# Mutating a minibinder against UPF0102 protein A2052_02450

Target sequence: MDRAAIGKRGEIEAARFLESRGYKVLERNYRSRYGEIDLVARDGHTVVFIEVKTRGSDRFGTPLSSVDAKKQKKILLTSQFYIESNRLFDSDLRFDVVGIQINGGKLAFELVKNAFEATEG

Starting binder sequence: MLTERQEELFRRRYEEAKAILEARGLDTDNLRLEDDPRFSDGTISFGLSGVKFPDGKARETTFAFPEE

The two are predicted to dock like this:
């Protein structure tokens, strides 16, 4: 299975997990000329942009809240495009991270709400 | 409401989640169970609050593990 297929499987499973936690998934693999966002969802009235990290070992690596600055910038720009395209200027916004650990075909999930902020400060 | 097996599994997975957070250097001194564990579709899940991240902010972290 190539890396794109592994990443796609993880995003499908992350969406299912988030829905079980009361999220309403709005978009999968949202793309813009600035970058891409793995999942867009609602958690109540909050529009949530979600980064999915998939790992294939029983060790958790770097902290899941640790999305590097370049990736954060791409997510922020793409989220602004999403907001403009869908006229969501007055919505509360949040950025979450979902980690998926795969051990022998079994999945474990970790959700960090509000993993980073929209402002670069 | 939990069976003895479910209580034992929850305790093990709770300690595993705490160990994961501590291995990342996160501050778990104020760790609290946010909601009761749920057992559904071969999965145990629970939310933790009070995890202090390196930026000094406390965040909620939800874990879901297979029951096996």
């Amino acid at each position: 299975m190539d890396r794109a297929a592994i990443g796609k499987r993880g995003e499908i499973e992350a969406a299912r997990f988030l829905e079980s936690r009361g999220y309403k998934v709005l978009e999968r693999n949202y793309r813009s000329r600035y970058g891409e966002i793995d999942l867009v969802a609602r958690d109540g009235h909050t529009v949530v942009f979600i980064e999915v990290k998939t790992r294939g070992s029983d060790r958790f690596g770097t902290p899941l809240s640790s999305v590097d600055a370049k990736k954060q910038k791409k997510i922020l720009l793409t989220s602004q495009f999403y907001i403009e395209s869908n006229r969501l200027f007055d919505s509360d916004l949040r950025f979450d991270v979902v980690g998926i650990q795969i051990n022998g075909g079994k999945l474990a999930f970790e959700l960090v709400k509000n993993a980073f902020e929209a402002t670069e400060g | 409401m939990l069976t003895e097996r479910q209580e034992e599994l929850f305790r093990r997975r709770y300690e595993e989640a705490k160990a994961i957070l501590e291995a990342r250097g996160l501050d778990t001194d104020n760790l609290r169970l946010e909601d009761d564990p749920r057992f559904s579709d071969g999965t145990i899940s629970f939310g933790l609050s009070g995890v202090k991240f390196p930026d000094g902010k406390a965040r909620e972290t939800t874990f879901a593990f297979p029951e096996e």

The target is the bacterial UPF0102 protein A2052_02450, and the binder has 68 residues. The site centres on a target strand running from Lys106 to Val112, flanked by loops and by a helix carrying Phe17 and Arg21. The binder's second strand pairs with this edge through backbone hydrogen bonds at target Phe109, Leu111 and Lys113.

All structures and binding effects described here are computed, not measured. Each candidate is built on the current lead, initially the starting binder, and its mutations carry forward only if it takes over that role.

## Phe63 to Arg

Against the current lead, the Phe63 to Arg variant is predicted to bind far more weakly. Binder Phe63, on the second strand, packs against target Glu110. Arginine could in principle pair with that acid, yet the candidate has no reliable docked position. The ring's broad, nonpolar surface probably matters more than an opposite charge.

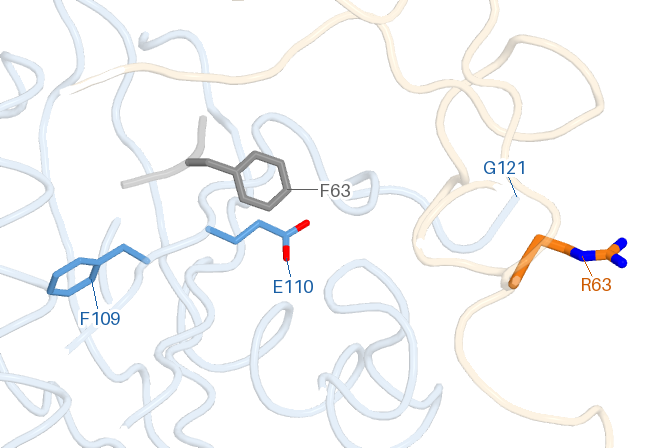
Phe63 to Arg, overlaid on the earlier design's pose near target Phe109 and Glu110, with the old side chain gray, the new one orange and target residues blue. Only one of the repeated predictions is pictured each time, with dashes for its possible hydrogen bonds; the description keeps to bonds found in a majority of the models.

## Ala64 to Met

With Ala64 changed to Met, the binder appears to match the current lead in predicted affinity. Both residues, on the second strand, touch target Phe17 and Phe109 and keep the backbone hydrogen bond to the latter. Binder Phe65 gains packing on target Ala108, while binder Ile20 and Pro66 lose contacts. The extra bulk seems tolerated but unrewarded.

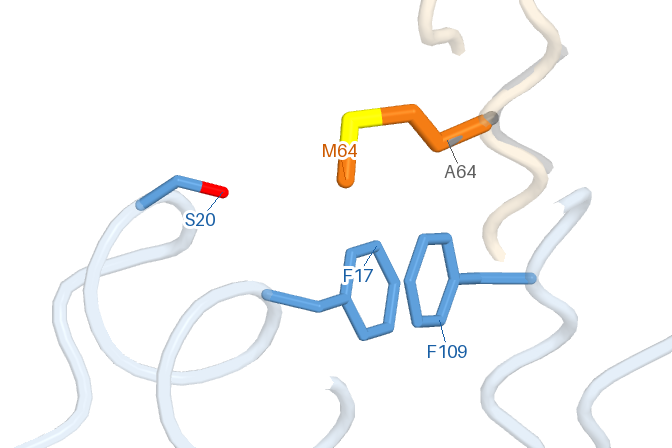
Ala64 to Met beside target Phe17, Ser20 and Phe109.

## Phe53 to Met and Ala64 to Lys

The variant combining Phe53 to Met with Ala64 to Lys is expected to bind less tightly than the current lead. On the first strand, binder residue 53 trades target Ser65 and Val112 for target Leu64. Binder Lys64 keeps the alanine's contacts but brings a charge beside aromatic rings. Either that charge or the lost Phe53 ring could be responsible.

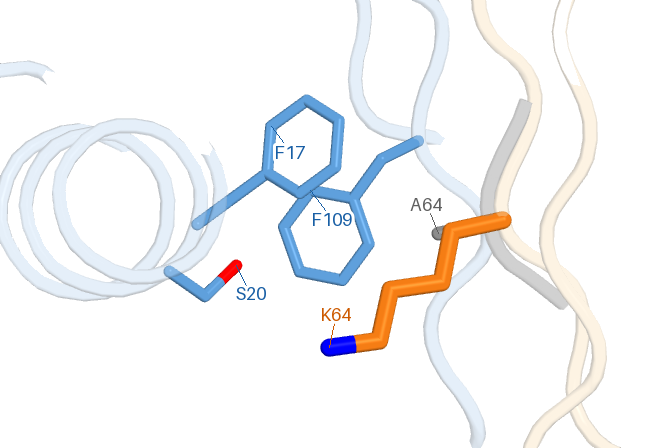
Ala64 to Lys beside target Phe17, Ser20 and Phe109.

## Thr61 to Val

With Thr61 changed to Val, the target is predicted to be engaged better than by the current lead. This second-strand residue keeps its packing on target Glu110 and adds target Val112, although binder Arg24 loses touch with target Pro63. Valine preserves threonine's strand-friendly branching while replacing a hydroxyl with a methyl, which plausibly suits the nonpolar neighbour. The candidate becomes the lead.

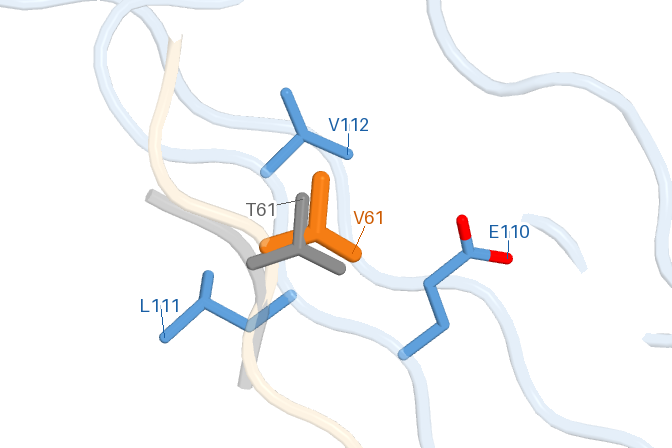
Thr61 to Val beside target Glu110, Leu111 and Val112.

## Arg38 to Val and Phe53 to Tyr

Compared with the current lead, the variant with Arg38 to Val and Phe53 to Tyr binds tighter in the prediction. Binder Arg38, in a loop, sits near the equally positive target Arg21; valine only grazes that residue and presumably removes the repulsion. Binder Tyr53 shifts from target Val112 to target Thr62 and Leu64.

Binder Ser45 also gains a hydrogen bond to target Arg21, and binder Glu60 a salt bridge to target Lys113, while binder Val61 loses target Val112. The mutations cannot be credited separately, and both carry forward.

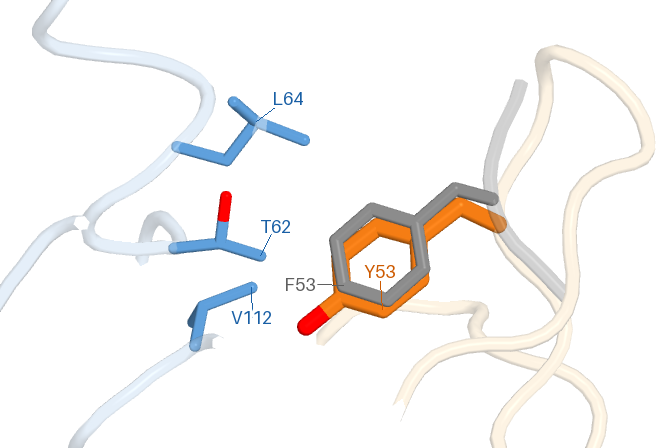
Phe53 to Tyr beside target Thr62, Leu64 and Val112.

## Arg59 to Ala and Phe63 to Leu

With Arg59 to Ala and Phe63 to Leu in place, the binder is predicted to fall far short of the current lead. Binder Arg59, on the second strand, hydrogen-bonds to the backbone of target Asn114 and Ala115, which alanine's side chain cannot do. Leucine offers target Glu110 less surface than the ring does. No dependable pose emerges, and either loss could be the cause.

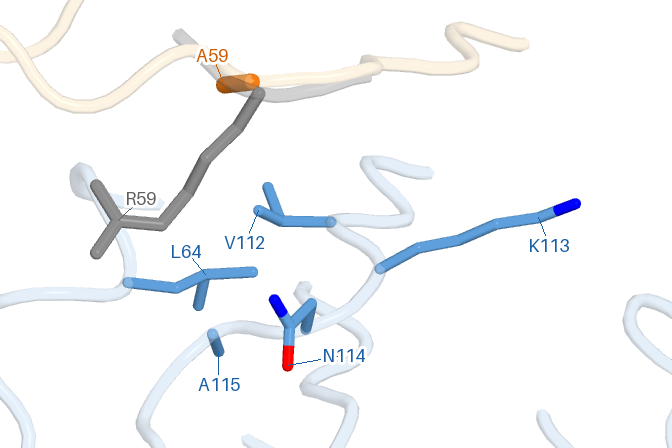
Arg59 to Ala near target Lys113, Asn114 and Ala115.

## Leu26 to Phe and Asp35 to Glu

The variant with Leu26 to Phe and Asp35 to Glu may well bind as tightly as the current lead, by prediction. Both positions lie in binder loops. Phe26 settles against target Thr62, which leucine only brushes, and the longer Glu35 adds target Lys113 to its salt bridge with target Arg21. Binder Arg59 loses its hydrogen bond to target Asn114, possibly offsetting the gains.

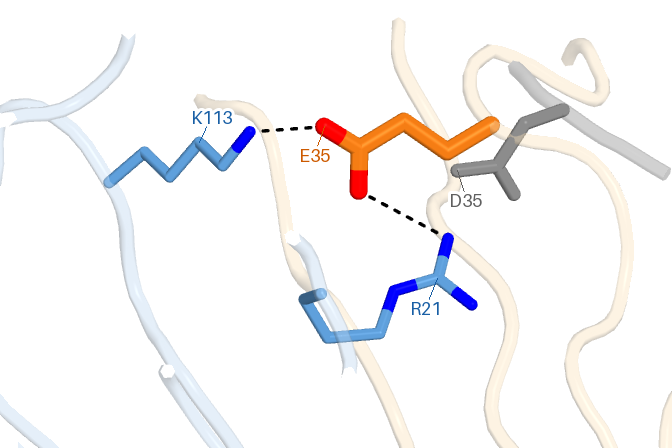
Asp35 to Glu beside target Arg21 and Lys113.

## Phe46 to Gly

With Phe46 changed to Gly, predicted engagement of the target is worse than with the current lead. This first-strand position hardly reaches target Arg21 before or after, so the contacts do not explain the result. Replacing a large ring with flexible glycine may destabilize the binder's own sheet.

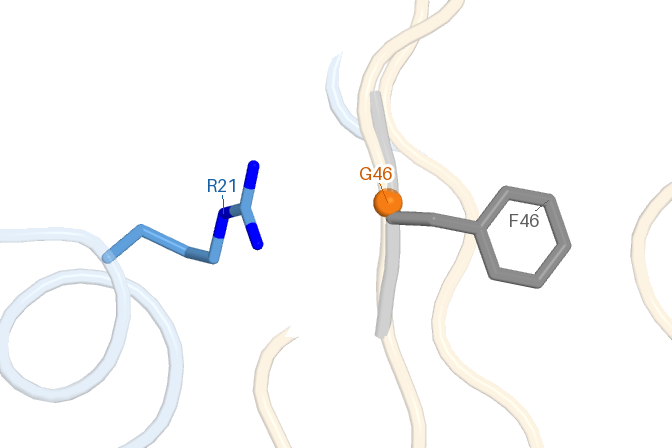
Phe46 to Gly near target Arg21.

## Ser40 to Pro and Thr62 to Val

Relative to the current lead, the variant with Ser40 to Pro and Thr62 to Val is computed to bind tighter. Binder Ser40 has no lasting target contact, whereas proline rests on target Ser20 and may stiffen its loop. On the second strand, binder Val62 retains threonine's packing on target Phe17, Arg21 and Leu111 and its backbone bond to Leu111, now with a wholly nonpolar side chain. Either change could supply the gain, and both enter the lead.

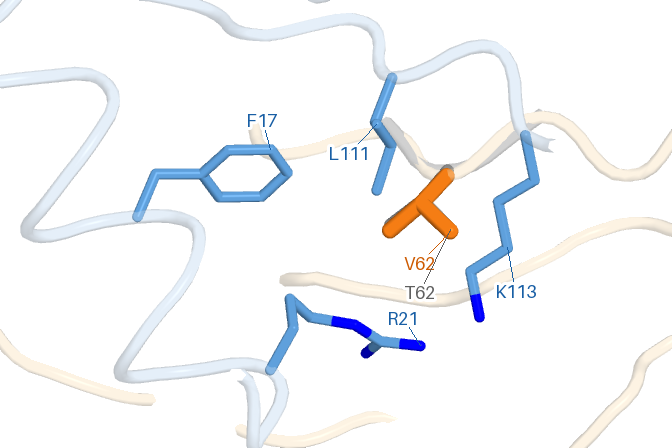
Thr62 to Val among target Phe17, Arg21, Leu111 and Lys113.

## Lys57 to Asn and Ala64 to Leu

With Lys57 to Asn and Ala64 to Leu in place, the binder appears to equal the current lead in modelled affinity. Asparagine gives up the salt bridge from the binder's second strand to target Glu117, while leucine keeps alanine's contacts with target Phe17 and Phe109. The bridge seems dispensable, unless the leucine or new packing between binder Leu26 and target Thr62 compensates.

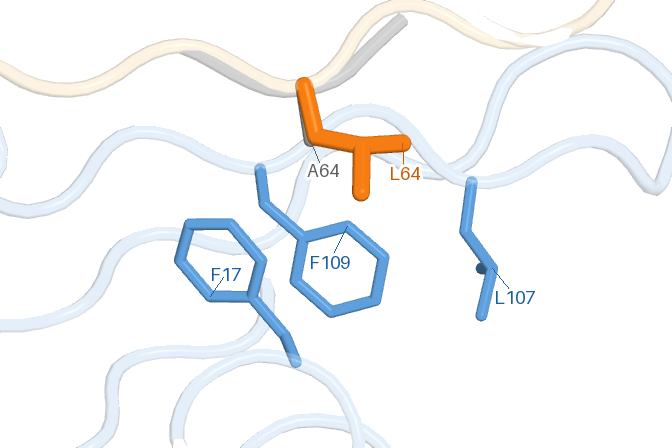
Ala64 to Leu beside target Phe17, Leu107 and Phe109.

## Arg59 to Ser

Taken alone, Arg59 to Ser is predicted to leave the binder far weaker than the current lead. Serine hydrogen-bonds to the backbone of target Lys113, but the bonds to target Asn114 and Ala115 and the packing on Ala115 disappear. Binder Tyr53 also loses target Thr62. Arginine's reach and multiple donors seem important for holding this target loop, consistent with the earlier alanine candidate.

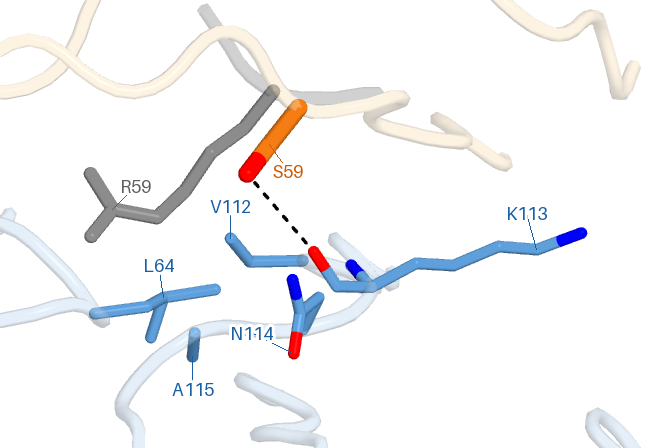
Arg59 to Ser near target Lys113, Asn114 and Ala115.

## Gly47 to Leu

With Gly47 changed to Leu, the target is modelled as engaged about as well as by the current lead. This first-strand glycine skims target Arg21, and leucine only skims Arg21 and Lys113. Binder Glu67 gains a backbone hydrogen bond with target Lys106, to no evident benefit. The added side chain probably lies too far out to pack usefully.

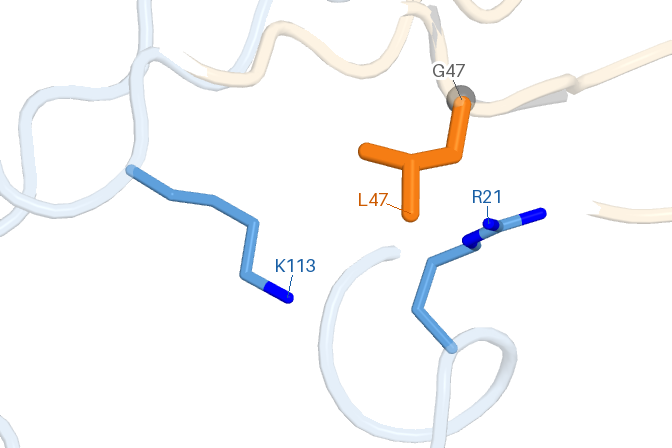
Gly47 to Leu near target Arg21 and Lys113.

## Arg24 to Asn and Ser45 to Lys

Against the current lead, the variant with Arg24 to Asn and Ser45 to Lys is expected to bind far more weakly. Binder Arg24, on the first helix, forms a salt bridge with target Glu110 and packs on target Gly61 and Thr62, despite nearby target Arg55. Asparagine touches only target Leu64.

On the first strand, binder residue 45 moves its hydrogen bond from target Arg21 to Ser20 and brings positive charge near that arginine. Binder Glu60 also loses its backbone bond to target Lys113, suggesting loosened strand pairing. Neither mutation can be singled out.

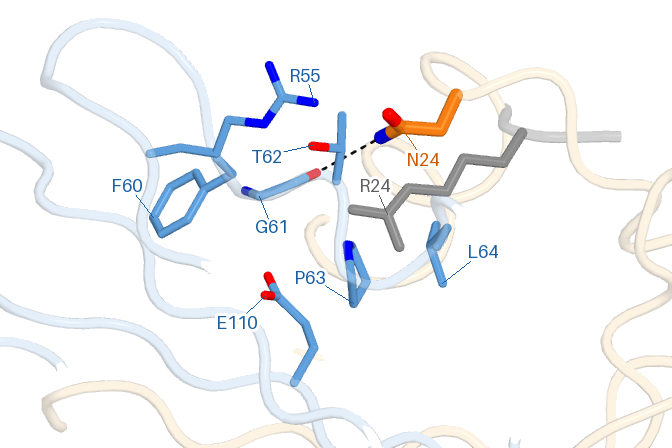
Arg24 to Asn near target Arg55, Gly61, Thr62, Leu64 and Glu110.

## Ser45 to Thr and Tyr53 to Thr

With Ser45 to Thr and Tyr53 to Thr in place, the binder is predicted to underperform the current lead. Binder Thr45 packs on target Arg21 instead of hydrogen-bonding to it. Binder Thr53, apparently too short, loses target Thr62 and Leu64, and binder Arg59 drops its bond to target Ala115. Both mutations remove interactions, so their shares remain unresolved.

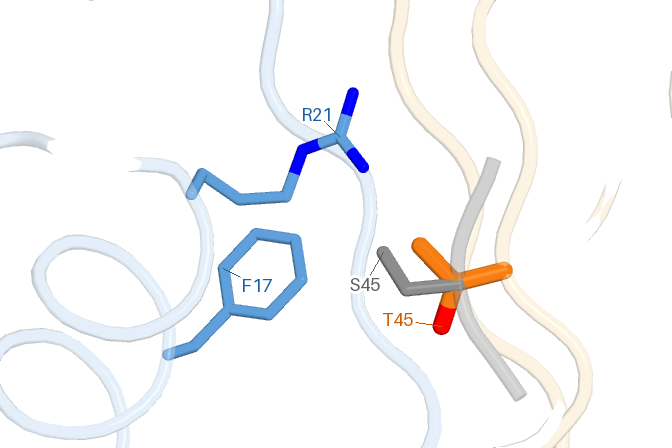
Ser45 to Thr beside target Phe17 and Arg21.

## Val61 to Leu and Phe63 to Asp

The variant with Val61 to Leu and Phe63 to Asp is computed to bind far less tightly than the current lead. The binder adopts a different pose, in which its Leu61 still packs on target Glu110 but its Asp63 only grazes target Leu107 and Ala108. Losing the ring and placing an acid near Glu110 is a plausible cause, though the leucine may contribute.

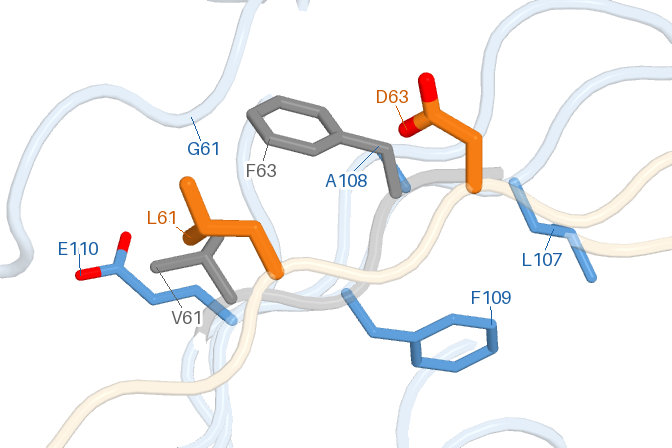
Val61 to Leu and Phe63 to Asp near target Leu107, Ala108 and Glu110, with the old binder overlaid on the new pose.

## Val62 to Leu

With Val62 changed to Leu, predicted engagement of the target is on a par with the current lead. Binder Leu62 keeps target Arg21 and Leu111, including the backbone bond, and exchanges target Phe17 for Lys113. The position seems to accommodate either aliphatic shape.

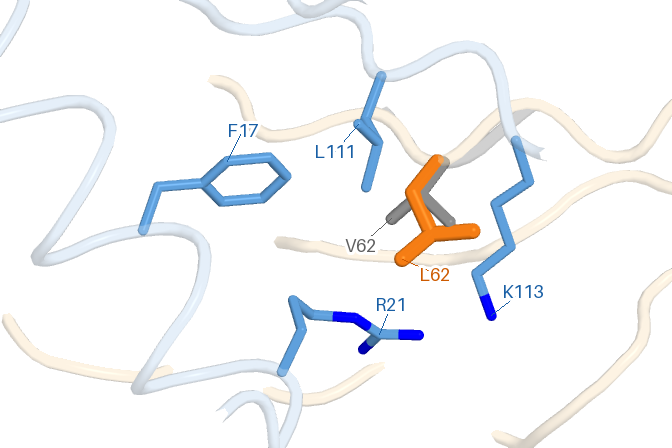
Val62 to Leu among target Phe17, Arg21, Leu111 and Lys113.

## Phe63 to Glu

Compared with the current lead, the Phe63 to Glu variant binds far more weakly in the prediction. An acid replaces the binder's ring against target Glu110, and no trustworthy pose results. Repulsion may contribute, but arginine fares similarly here, so lost ring packing is the likelier shared explanation.

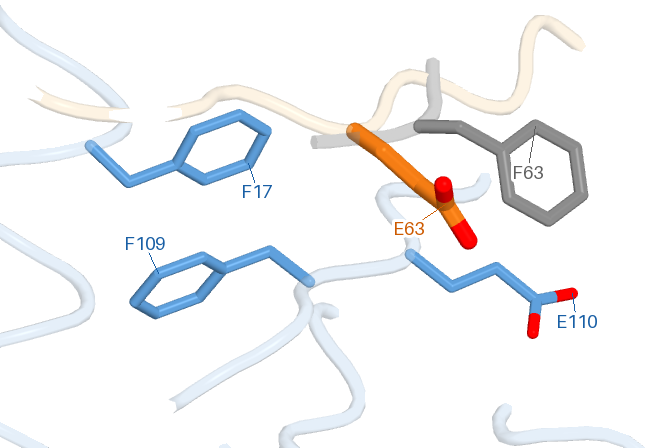
Phe63 to Glu, overlaid on the earlier design's pose near target Phe17, Phe109 and Glu110.

## The best design and what the target favors

Best binder sequence: MLTERQEELFRRRYEEAKAILEARGLDTDNLRLEDDPVFPDGTISFGLSGVKYPDGKAREVVFAFPEE

This design carries Arg38 to Val, Ser40 to Pro, Phe53 to Tyr, Thr61 to Val and Thr62 to Val. It is predicted to bind far better than the starting binder, with a confidently modelled interface.

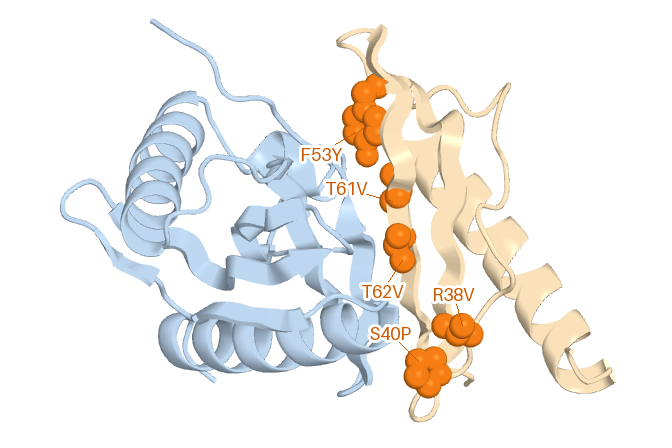
The final complex, with the target pale blue, the binder pale orange and side chains that differ from the start as orange spheres.

The predictions favor a binder strand that pairs with target Phe109, Leu111 and Lys113, supported by Phe63 against target Glu110 and Arg59 reaching the target backbone at Asn114 and Ala115. Along that strand, they favor valine at binder position 61 and accept valine or leucine at 62 and alanine, methionine or leucine at 64.

Combined mutations give less certain support for tyrosine at binder position 53, proline at 40, arginine at 24 to pair with target Glu110, and serine at 45 to hydrogen-bond with target Arg21. The predictions argue against either charge at binder position 63, a short side chain at 59, glycine at 46 and, more tentatively, positive charge facing target Arg21.